The site to be covered on this thioredoxin from Sulfolobales poses a problem of mixed chemistry. A tryptophan and other nonpolar side chains lie among acidic residues and loops with polar backbone groups. A binder has to cover the greasy parts while replacing the hydrogen bonds that any buried polar group gives up with water.

The target sequence is: MSEIESLIREVAERLQQKAEEYGKKKEDATLVLTEENFDEVIRNNKLVLVDCWAEWCAPCHLYEPIYKKVAEKYKGKAVFGRLNVDENQKIADKYSVLNIPTTLIFVNGQLVDSLVGAVDEDTLESTINKYLE

The starting binder, a nanobody, is: EVQLVESGGGLVQPGGSLRLSCAASGFTDDDYDMGWFRQAPGQEREFVAWIRWIDGKTYYSDSAKGRFTISRDNAKNTVYLQMNSLKPEDTGVYFCAKWPPGRKYMNSPPSWGQGTQVTVSS

Structure prediction before any mutation:
């Protein structure tokens, strides 16, 4: 492999990395969770919510804007993740996610609550406020 | 056994229109939701539109909003997708979906049709 080809690949990787970082900064206050980052996120943050969803789940698409609106409002106070259960079946199984959408609530690395269904904004906020104190 | 038969797909030029139909049978439910998904080659099946039985409300993906309209004829157990201003990015197989009766959550994937091909090309 020539020196030029190696440099081109390195620059392309750096540009891709910056584009991914830019995309994350433009996303609202939610983080995509996968089997690769789930445990790290849960352990390193005091309050984490996880929206468990799937593409085929019509009420999940109704819930998403509510979840994201609340995530924006509570930015800096809690971490709001989204977990696709079809792509992350081991995590969904581990926490017995049988119905979607489901919002899992983790405090100091431990699951302490869950909200089943496309709950309204007031319900989601009331639950979050319970665990902020 | 639930059967969903899609029709109305085809080849159309960019900017054109198509109307998809899906006739549902093989069940006795009268409080079920229906919708449309699509799948391009090499891609995951993605949500397009959903119509709720209870109140007739409609929901769309961002890519469908403003161009596609879902509607339903309950007497015929048939759902429609009017697709306007079609783009090459809309190319794919369009699947009809029937969800079981539900509330604010789902515990299983919907029943699927076999799909109808939509191709948007110059």
């Amino acid at each position: 492999m020539s020196e030029i080809e190696s440099l081109i690949r390195e620059v392309a990787e750096r540009l891709q990395q910056k584009a991914e970082e830019y995309g994350k900064k433009k996303e609202d206050a939610t983080l995509v969770l996968t089997e690769e980052n789930f445990d790290e996120v849960i352990r390193n943050n005091k309050l984490v919510l996880v929206d468990c969803w799937a593409e085929w789940c019509a009420p999940c698409h109704l819930y998403e804007p509510i979840y994201k609106k609340v995530a924006e409002k509570y930015k800096g106070k809690a971490v709001f993740g989204r977990l696709n259960v079809d792509e992350n079946q081991k995590i969904a199984d581990k926490y017995s996610v049988l119905n979607i959408p489901t919002t899992l609530i983790f405090v100091n690395g431990q699951l302490v609550d869950s909200l089943v269904g496309a709950v309204d904004e007031d319900t989601l906020e009331s639950t979050i406020n319970k665990y902020l104190e | 056994e639930v059967q969903l038969v899609e029709s109305g797909g085809g080849l159309v030029q960019p900017g054109g229109s198509l109307r998809l139909s899906c006739a549902a049978s093989g069940f006795t439910d009268d409080d079920y939701d229906m919708g449309w998904f699509r799948q391009a080659p090499g891609q995951e099946r993605e949500f397009v539109a959903w119509i709720r039985w209870i109140d007739g409300k409609t929901y769309y993906s961002d890519s469908a909003k403003g161009r596609f309209t879902i509607s339903r004829d309950n007497a015929k157990n048939t759902v429609y997708l009017q697709m306007n201003s079609l783009k090459p990015e809309d190319t794919g197989v369009y699947f009809c979906a029937k969800w079981p009766p539900g509330r604010k959550y789902m515990n299983s994937p919907p029943s699927w049709g076999q799909g109808t091909q939509v191709t948007v090309s110059s």

Residues are numbered sequentially along each chain, not by an antibody scheme. All structures here are computer models, and every effect on binding is predicted from them rather than measured.

At the start, binder Phe37, Trp99, Pro109, Pro110 and Trp112 gather around target Trp56. In the binder's CDR2 loop, Trp50 and Tyr59 meet target Leu62, while its CDR3 loop reaches target Ile100.

## Trial 1

Met106→Arg + Asn107→Arg alters CDR3. Met106 lies against target Cys57 and Pro59 and shares a backbone hydrogen bond with Ile100, while Asn107 grazes target Leu98 and Asn99. The variant ranks worse than the start, which remains the running best. No reliable pose emerges, so contacts cannot explain the loss.

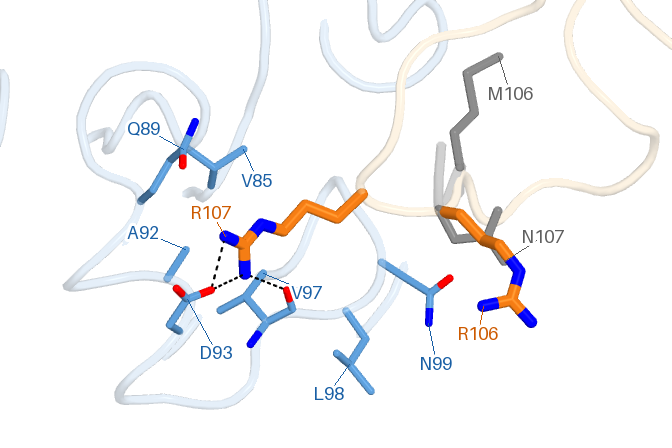
Met106→Arg + Asn107→Arg near target Asp93, Leu98 and Asn99, with old side chains in gray, new ones in orange and target residues in blue. In every panel, a dashed line is a polar contact in that particular model; the description keeps to bonds found in a majority of the models.

## Trial 2

Lys104→Asn + Tyr105→Ala + Met106→Arg replaces the same methionine and the residues before it. Lys104 pairs its backbone with target Ala118, and Tyr105 rests on target Asn99 and Val116. This design ranks better and becomes the running best.

The pose shifts. Asn104 takes over the backbone bond to target Ile100, and Ala105 makes only glancing contact. Arg106 lies against target Val85, Ala92 and Leu98, forms a salt bridge with Asp93, and hydrogen-bonds to the backbones of Val97 and Leu98. Arginine's hydrocarbon stem and charged tip plausibly suit a nonpolar patch edged by an acid, although no substitution is tested alone.

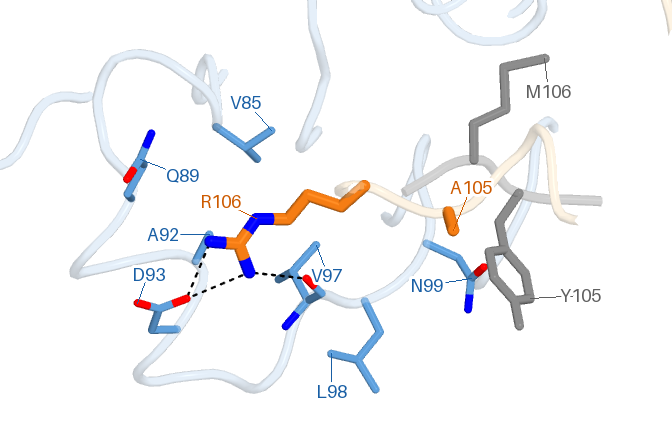
Tyr105→Ala + Met106→Arg near target Ala92, Asp93 and Leu98, with the old binder laid onto the new pose.

## Trial 3

In Arg103→Pro + Ala105→His, the outgoing arginine has no lasting contact, and the alanine only brushes target Trp56, Leu98 and Asn99. The pair ranks better and is carried forward. Pro103 now meets target Asn99, and His105 covers target Leu98. Binder Asn104 gains contact with target Trp56 and Cys57, while Arg106 loses target Val85. Fuller packing and a loop stiffened by proline may both contribute.

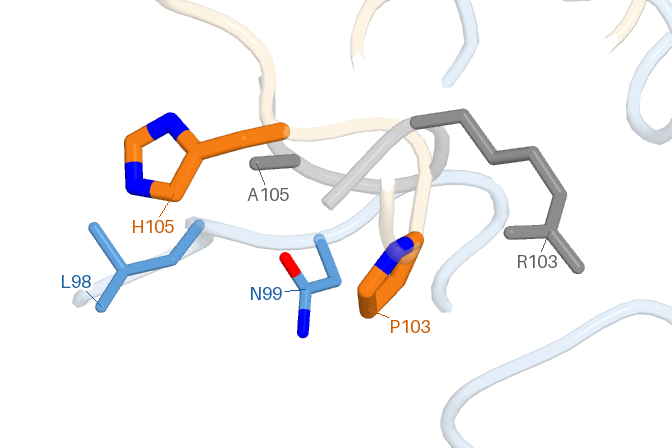
Arg103→Pro + Ala105→His beside target Leu98 and Asn99.

## Trial 4

Ser108→Leu changes a CDR3 residue that just reaches target Trp56. The result ranks better, so leucine joins the running best. Leu108 touches Trp56 as lightly as serine does, leaving the gain unexplained by contacts. An effect on loop shape is one possibility.

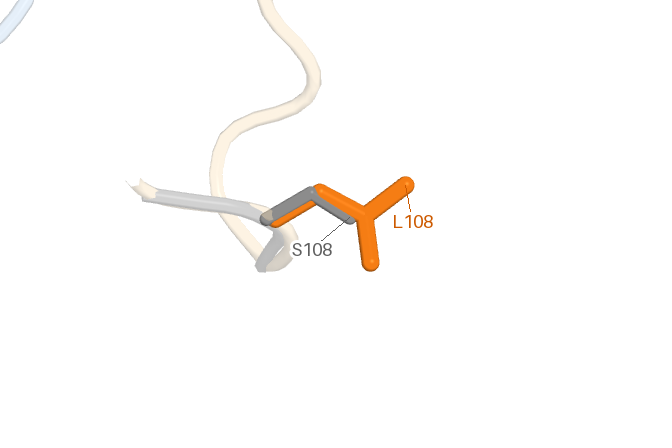
Ser108→Leu, with no target residue close enough to be drawn.

## Trial 5

Arg106→Tyr + Leu108→Phe puts aromatic rings into CDR3. In the running best, Arg106 engages target Ala92, Asp93, Leu98 and the backbone of Gln89, while Leu108 skims target Trp56. The variant ranks far worse. It cannot be placed with confidence, but tyrosine is unable to form the salt bridge to target Asp93, which may be part of the cost.

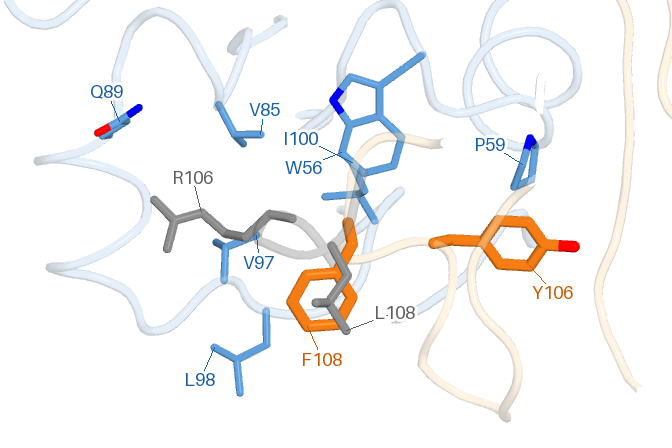
Arg106→Tyr + Leu108→Phe laid onto the earlier pose, near target Trp56, Gln89 and Leu98.

## Trial 6

Trp53→Tyr + Asn107→Arg + Pro109→Lys spans CDR2 and CDR3. Of the old residues, only Pro109 has a steady partner, target Trp56. The combination ranks worse and is set aside. Tyr53 stays out of contact, Arg107 forms a salt bridge with target Asp93, and Lys109 forms one with target Asp86 while still touching Trp56. Exposed ion pairs often give little net benefit, and these may not repay the loss of proline's rigidity.

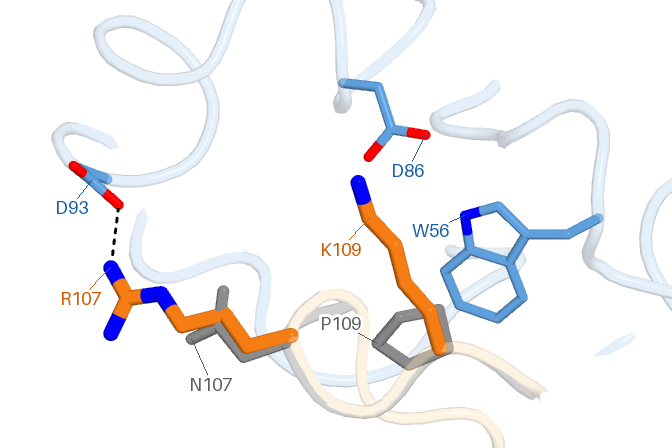
Asn107→Arg + Pro109→Lys with target Trp56, Asp86 and Asp93.

## Trial 7

Asn104→Arg replaces a residue that nestles against target Trp56, Cys57 and Pro59 and bonds to the backbone of Ile100. This single substitution ranks far worse. Arg104 keeps all those contacts, and binder Phe47 adds one with target Leu62, so the contacts do not account for the drop. Holding a charge against this largely nonpolar patch may be costly.

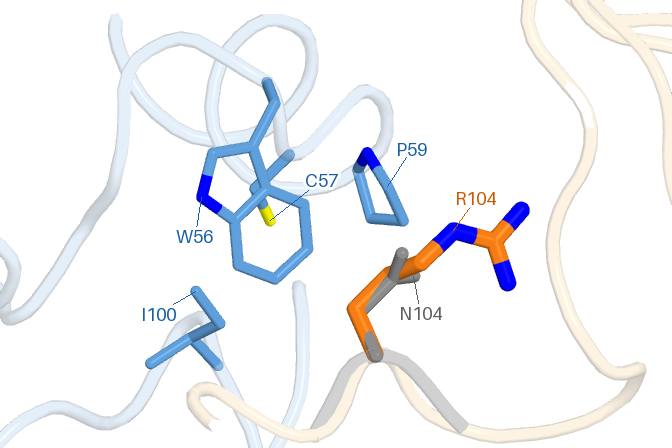
Asn104→Arg among target Trp56, Cys57, Pro59 and Ile100.

## Trial 8

Next comes Tyr59→Arg + Trp99→Phe. Binder Tyr59 leans on target Leu62, while Trp99 contacts target Trp56 and Ala58 and hydrogen-bonds to the Trp56 backbone. Against the running best, the design ranks far worse, and its pose is uncertain. Phenylalanine lacks tryptophan's NH donor, and arginine would bring charge beside a leucine, so either could be responsible.

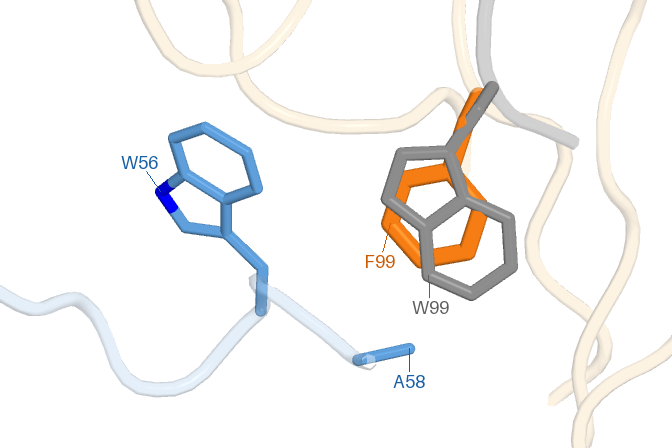
Trp99→Phe laid onto the earlier pose, beside target Trp56 and Ala58.

## Trial 9

Asn104→Gly + His105→Tyr + Leu108→Ser changes the asparagine beside target Trp56, Cys57 and Pro59, the histidine on target Leu98, and the leucine at the fringe of Trp56. Together they rank far worse. Gly104 retains only the backbone bond to target Ile100, Tyr105 meets target Asn99 instead of Leu98, and Ser108 has no steady partner. Binder Trp99 also stops packing against target Trp56. Thinner packing along the loop is a likely cause.

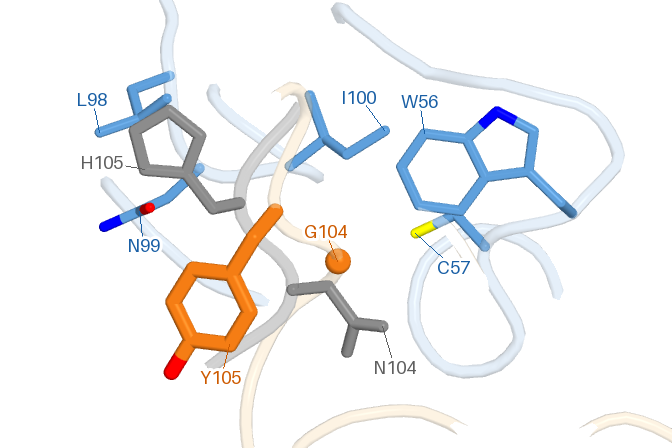
Asn104→Gly + His105→Tyr near target Trp56, Leu98 and Asn99, with the old binder laid onto the new pose.

## Trial 10

Tyr59→Leu + His105→Phe exchanges residues that rest on target Leu62 and Leu98, respectively. The variant ranks far worse and yields no dependable pose. Both substitutions remove polar groups, which suggests that nonpolar character alone is not enough, even opposite a leucine.

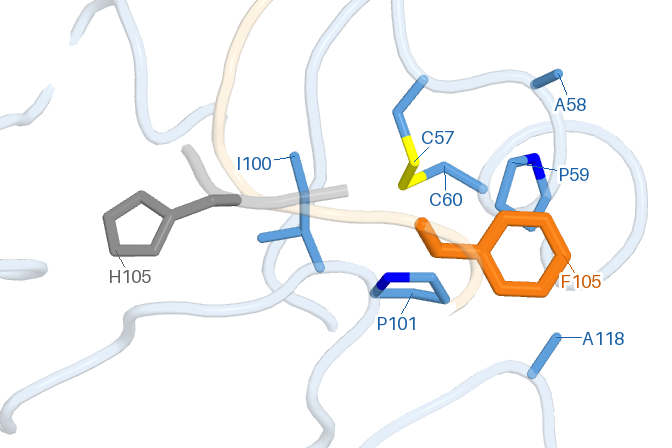
His105→Phe laid onto the earlier pose, with target Cys57, Pro59, Ile100 and Ala118.

## Trial 11

Tyr59→Lys + Asn104→Ser replaces the ring on target Leu62 and shortens the side chain facing target Trp56, Cys57 and Pro59. This pair ranks far worse than the running best. With no trustworthy structure to inspect, lost packing at either position is only a conjecture.

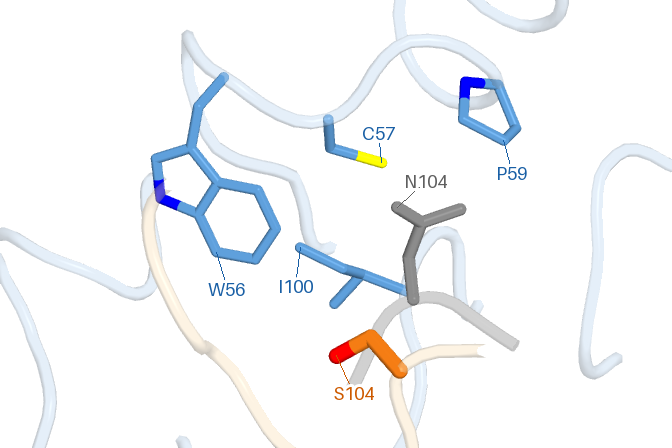
Asn104→Ser with target Trp56, Cys57, Pro59 and Ile100.

## Trial 12

The substitutions are Trp50→Tyr + Asn104→Tyr + Pro109→Leu. Trp50 covers target Ala58, Pro59 and Leu62, Asn104 meets target Trp56, Cys57 and Pro59, and Pro109 also touches Trp56. The design ranks about the same, and the running best is retained.

Tyr50 reaches only target Ala58. Tyr104 keeps target Cys57, Pro59 and the Ile100 backbone bond, and Leu109 stays on target Trp56. Position 104 apparently has room for a large neutral ring in this setting, though gains and losses may cancel.

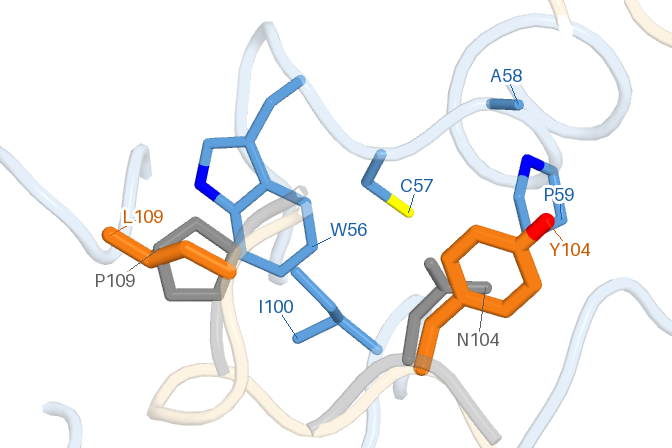
Asn104→Tyr + Pro109→Leu around target Trp56, Cys57 and Pro59.

## Trial 13

His105→Leu swaps the ring that lies on target Leu98 for a branched aliphatic chain. On its own, it ranks far worse. The modelled binder finds no settled position, so the reason is unclear, but histidine's flat shape or its polar nitrogens may help organize the loop.

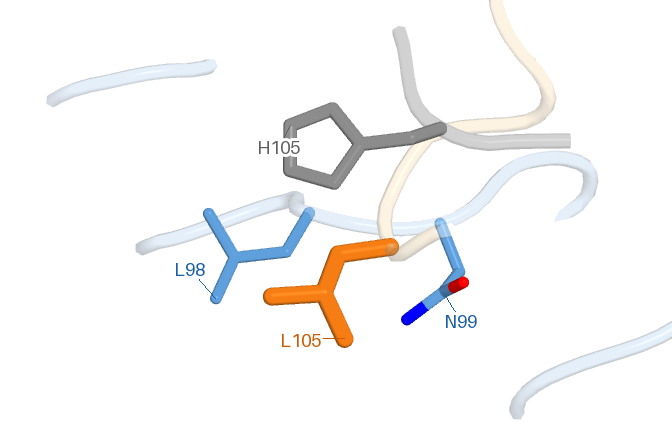
His105→Leu next to target Leu98 and Asn99.

## Trial 14

Asn104→Gly, now alone, removes the side chain beside target Trp56, Cys57 and Pro59. The result ranks far worse. The backbone bond to target Ile100 survives, but the packing at 104 disappears and binder Pro103 leaves target Asn99. New contacts from binder Phe37, Phe47 and Arg106 do not compensate. Position 104 seems to need a side chain, perhaps both to fill space and to restrain the loop.

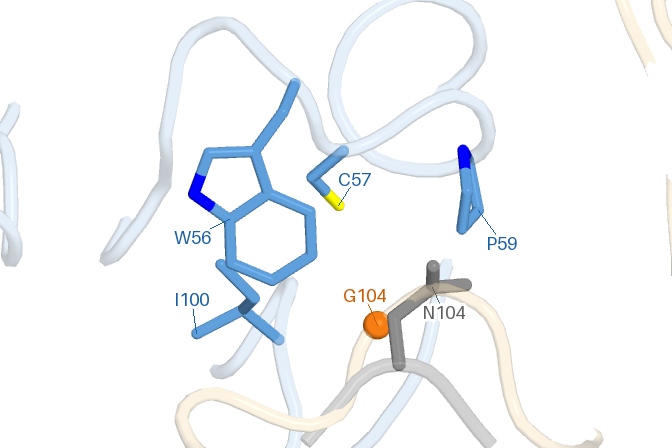
Asn104→Gly facing target Trp56, Cys57, Pro59 and Ile100.

## Trial 15

Arg106→Lys + Pro109→Phe changes the arginine paired with target Asp93 and the proline on target Trp56. The variant ranks far worse, with no reliable pose. Lysine preserves the charge but lacks arginine's broad hydrogen-bonding tip. That may matter, although the bulky ring at 109 could equally be at fault.

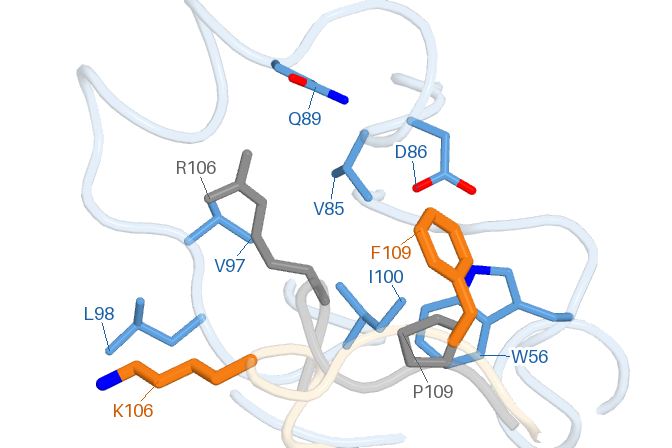
Arg106→Lys + Pro109→Phe laid onto the earlier pose, near target Trp56, Gln89 and Leu98.

## Trial 16

Trp50→Leu + His105→Met replaces the ring over target Ala58, Pro59 and Leu62 and the ring on target Leu98. This design ranks far worse, and its placement is unresolved. Flexible aliphatic chains may be poor substitutes for flat rings, as trial 13 suggests for position 105.

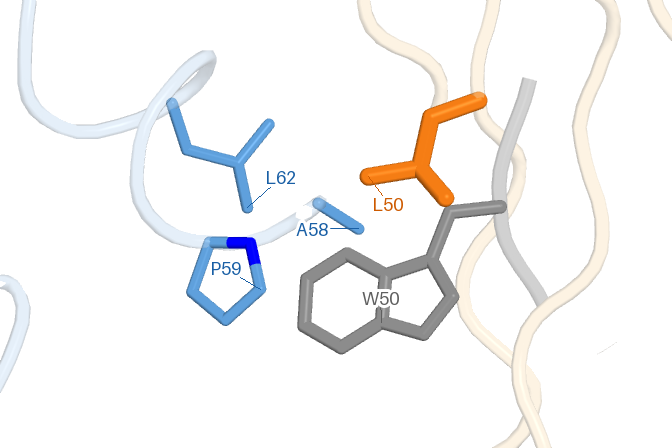
Trp50→Leu beside target Ala58, Pro59 and Leu62.

## Trial 17

Trp99→Tyr + His105→Phe + Leu108→Asn alters the hydrogen-bond donor to target Trp56, the residue on target Leu98, and the leucine grazing Trp56. The combination ranks worse. Tyr99 bonds to the backbones of target Trp56 and Ala58, Phe105 keeps target Leu98, and Asn108 makes no steady contact. Binder Phe47 and Arg106 gain packing, but Pro103 loses target Asn99 and Asn104 loses target Trp56. Tyr99 also lacks tryptophan's packing, so looser coverage of target Trp56 may outweigh the new bonding.

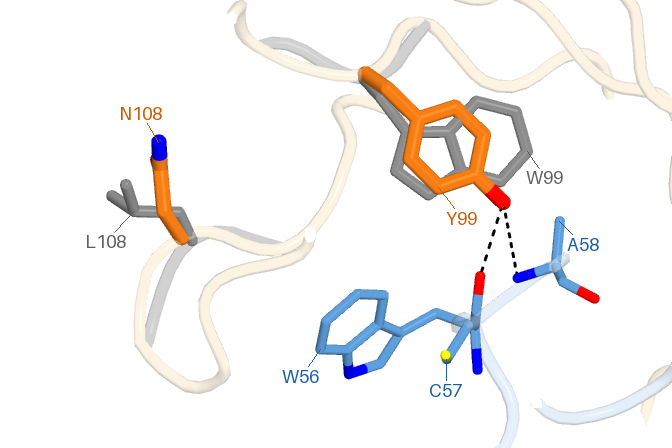
Trp99→Tyr + Leu108→Asn near target Trp56, Cys57 and Ala58.

## Trial 18

Asn107→Arg changes a CDR3 residue with no persistent target contact. Alone, it ranks far worse. Arg107 takes up contacts like those of Arg106 in trial 2, with target Val85, Ala92, Asp93, Val97 and Leu98, and binder His105 now bonds to the target Ile100 backbone. The loop appears to slip by one residue. Binder Trp99 loses its hydrogen bond to target Trp56, Asn104 its packing there, and Pro103 its contact with target Asn99, which probably explains the cost.

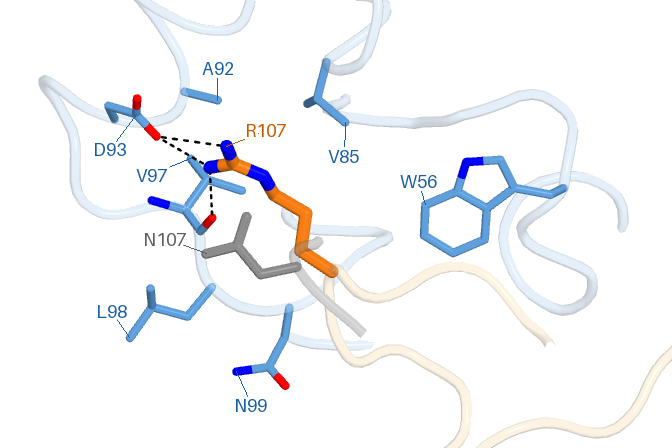
Asn107→Arg near target Ala92, Asp93 and Leu98, with the old binder laid onto the new pose.

## The resulting design

The overall best is the design from trial 4, carrying Arg103→Pro + Lys104→Asn + Tyr105→His + Met106→Arg + Ser108→Leu. It ranks far better than the start, and its interface is predicted with confidence.

Its sequence is: EVQLVESGGGLVQPGGSLRLSCAASGFTDDDYDMGWFRQAPGQEREFVAWIRWIDGKTYYSDSAKGRFTISRDNAKNTVYLQMNSLKPEDTGVYFCAKWPPGPNHRNLPPSWGQGTQVTVSS

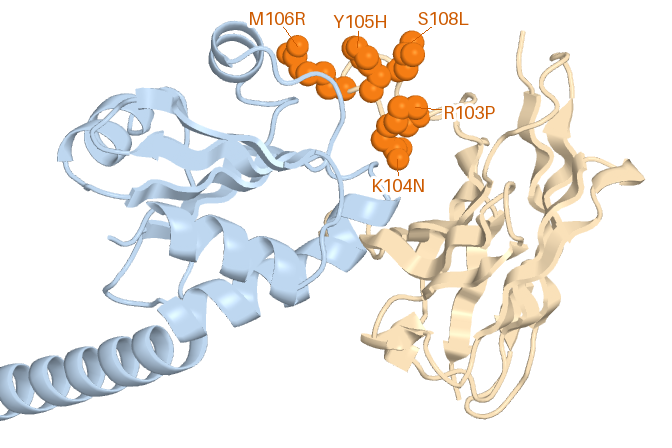
The whole final complex, with the target in pale blue, the binder in pale orange and side chains that differ from the start as orange spheres.

The predictions favor a CDR3 whose backbone pairs with target Ile100 and Leu98 through binder positions 104 and 106. Position 104 is best served by a neutral side chain that packs against target Cys57 and Pro59: asparagine, or possibly tyrosine. Histidine is preferred at 105, over target Leu98, and arginine at 106, where it combines packing with a salt bridge to target Asp93. Binder Pro103 adds contact with target Asn99, and Leu108 helps for reasons the contacts do not reveal.

The predictions also favor keeping binder Phe37, Trp99, Pro109, Pro110 and Trp112 around target Trp56, and aromatic rings at binder positions 47, 50 and 59 against the target helix from Ala58 to Leu62, although none of these is tested singly. The clearest things to avoid are glycine or arginine at 104, leucine at 105 and arginine at 107. In these models, extra salt bridges are a poor trade for a loop that stays in register and closely packed.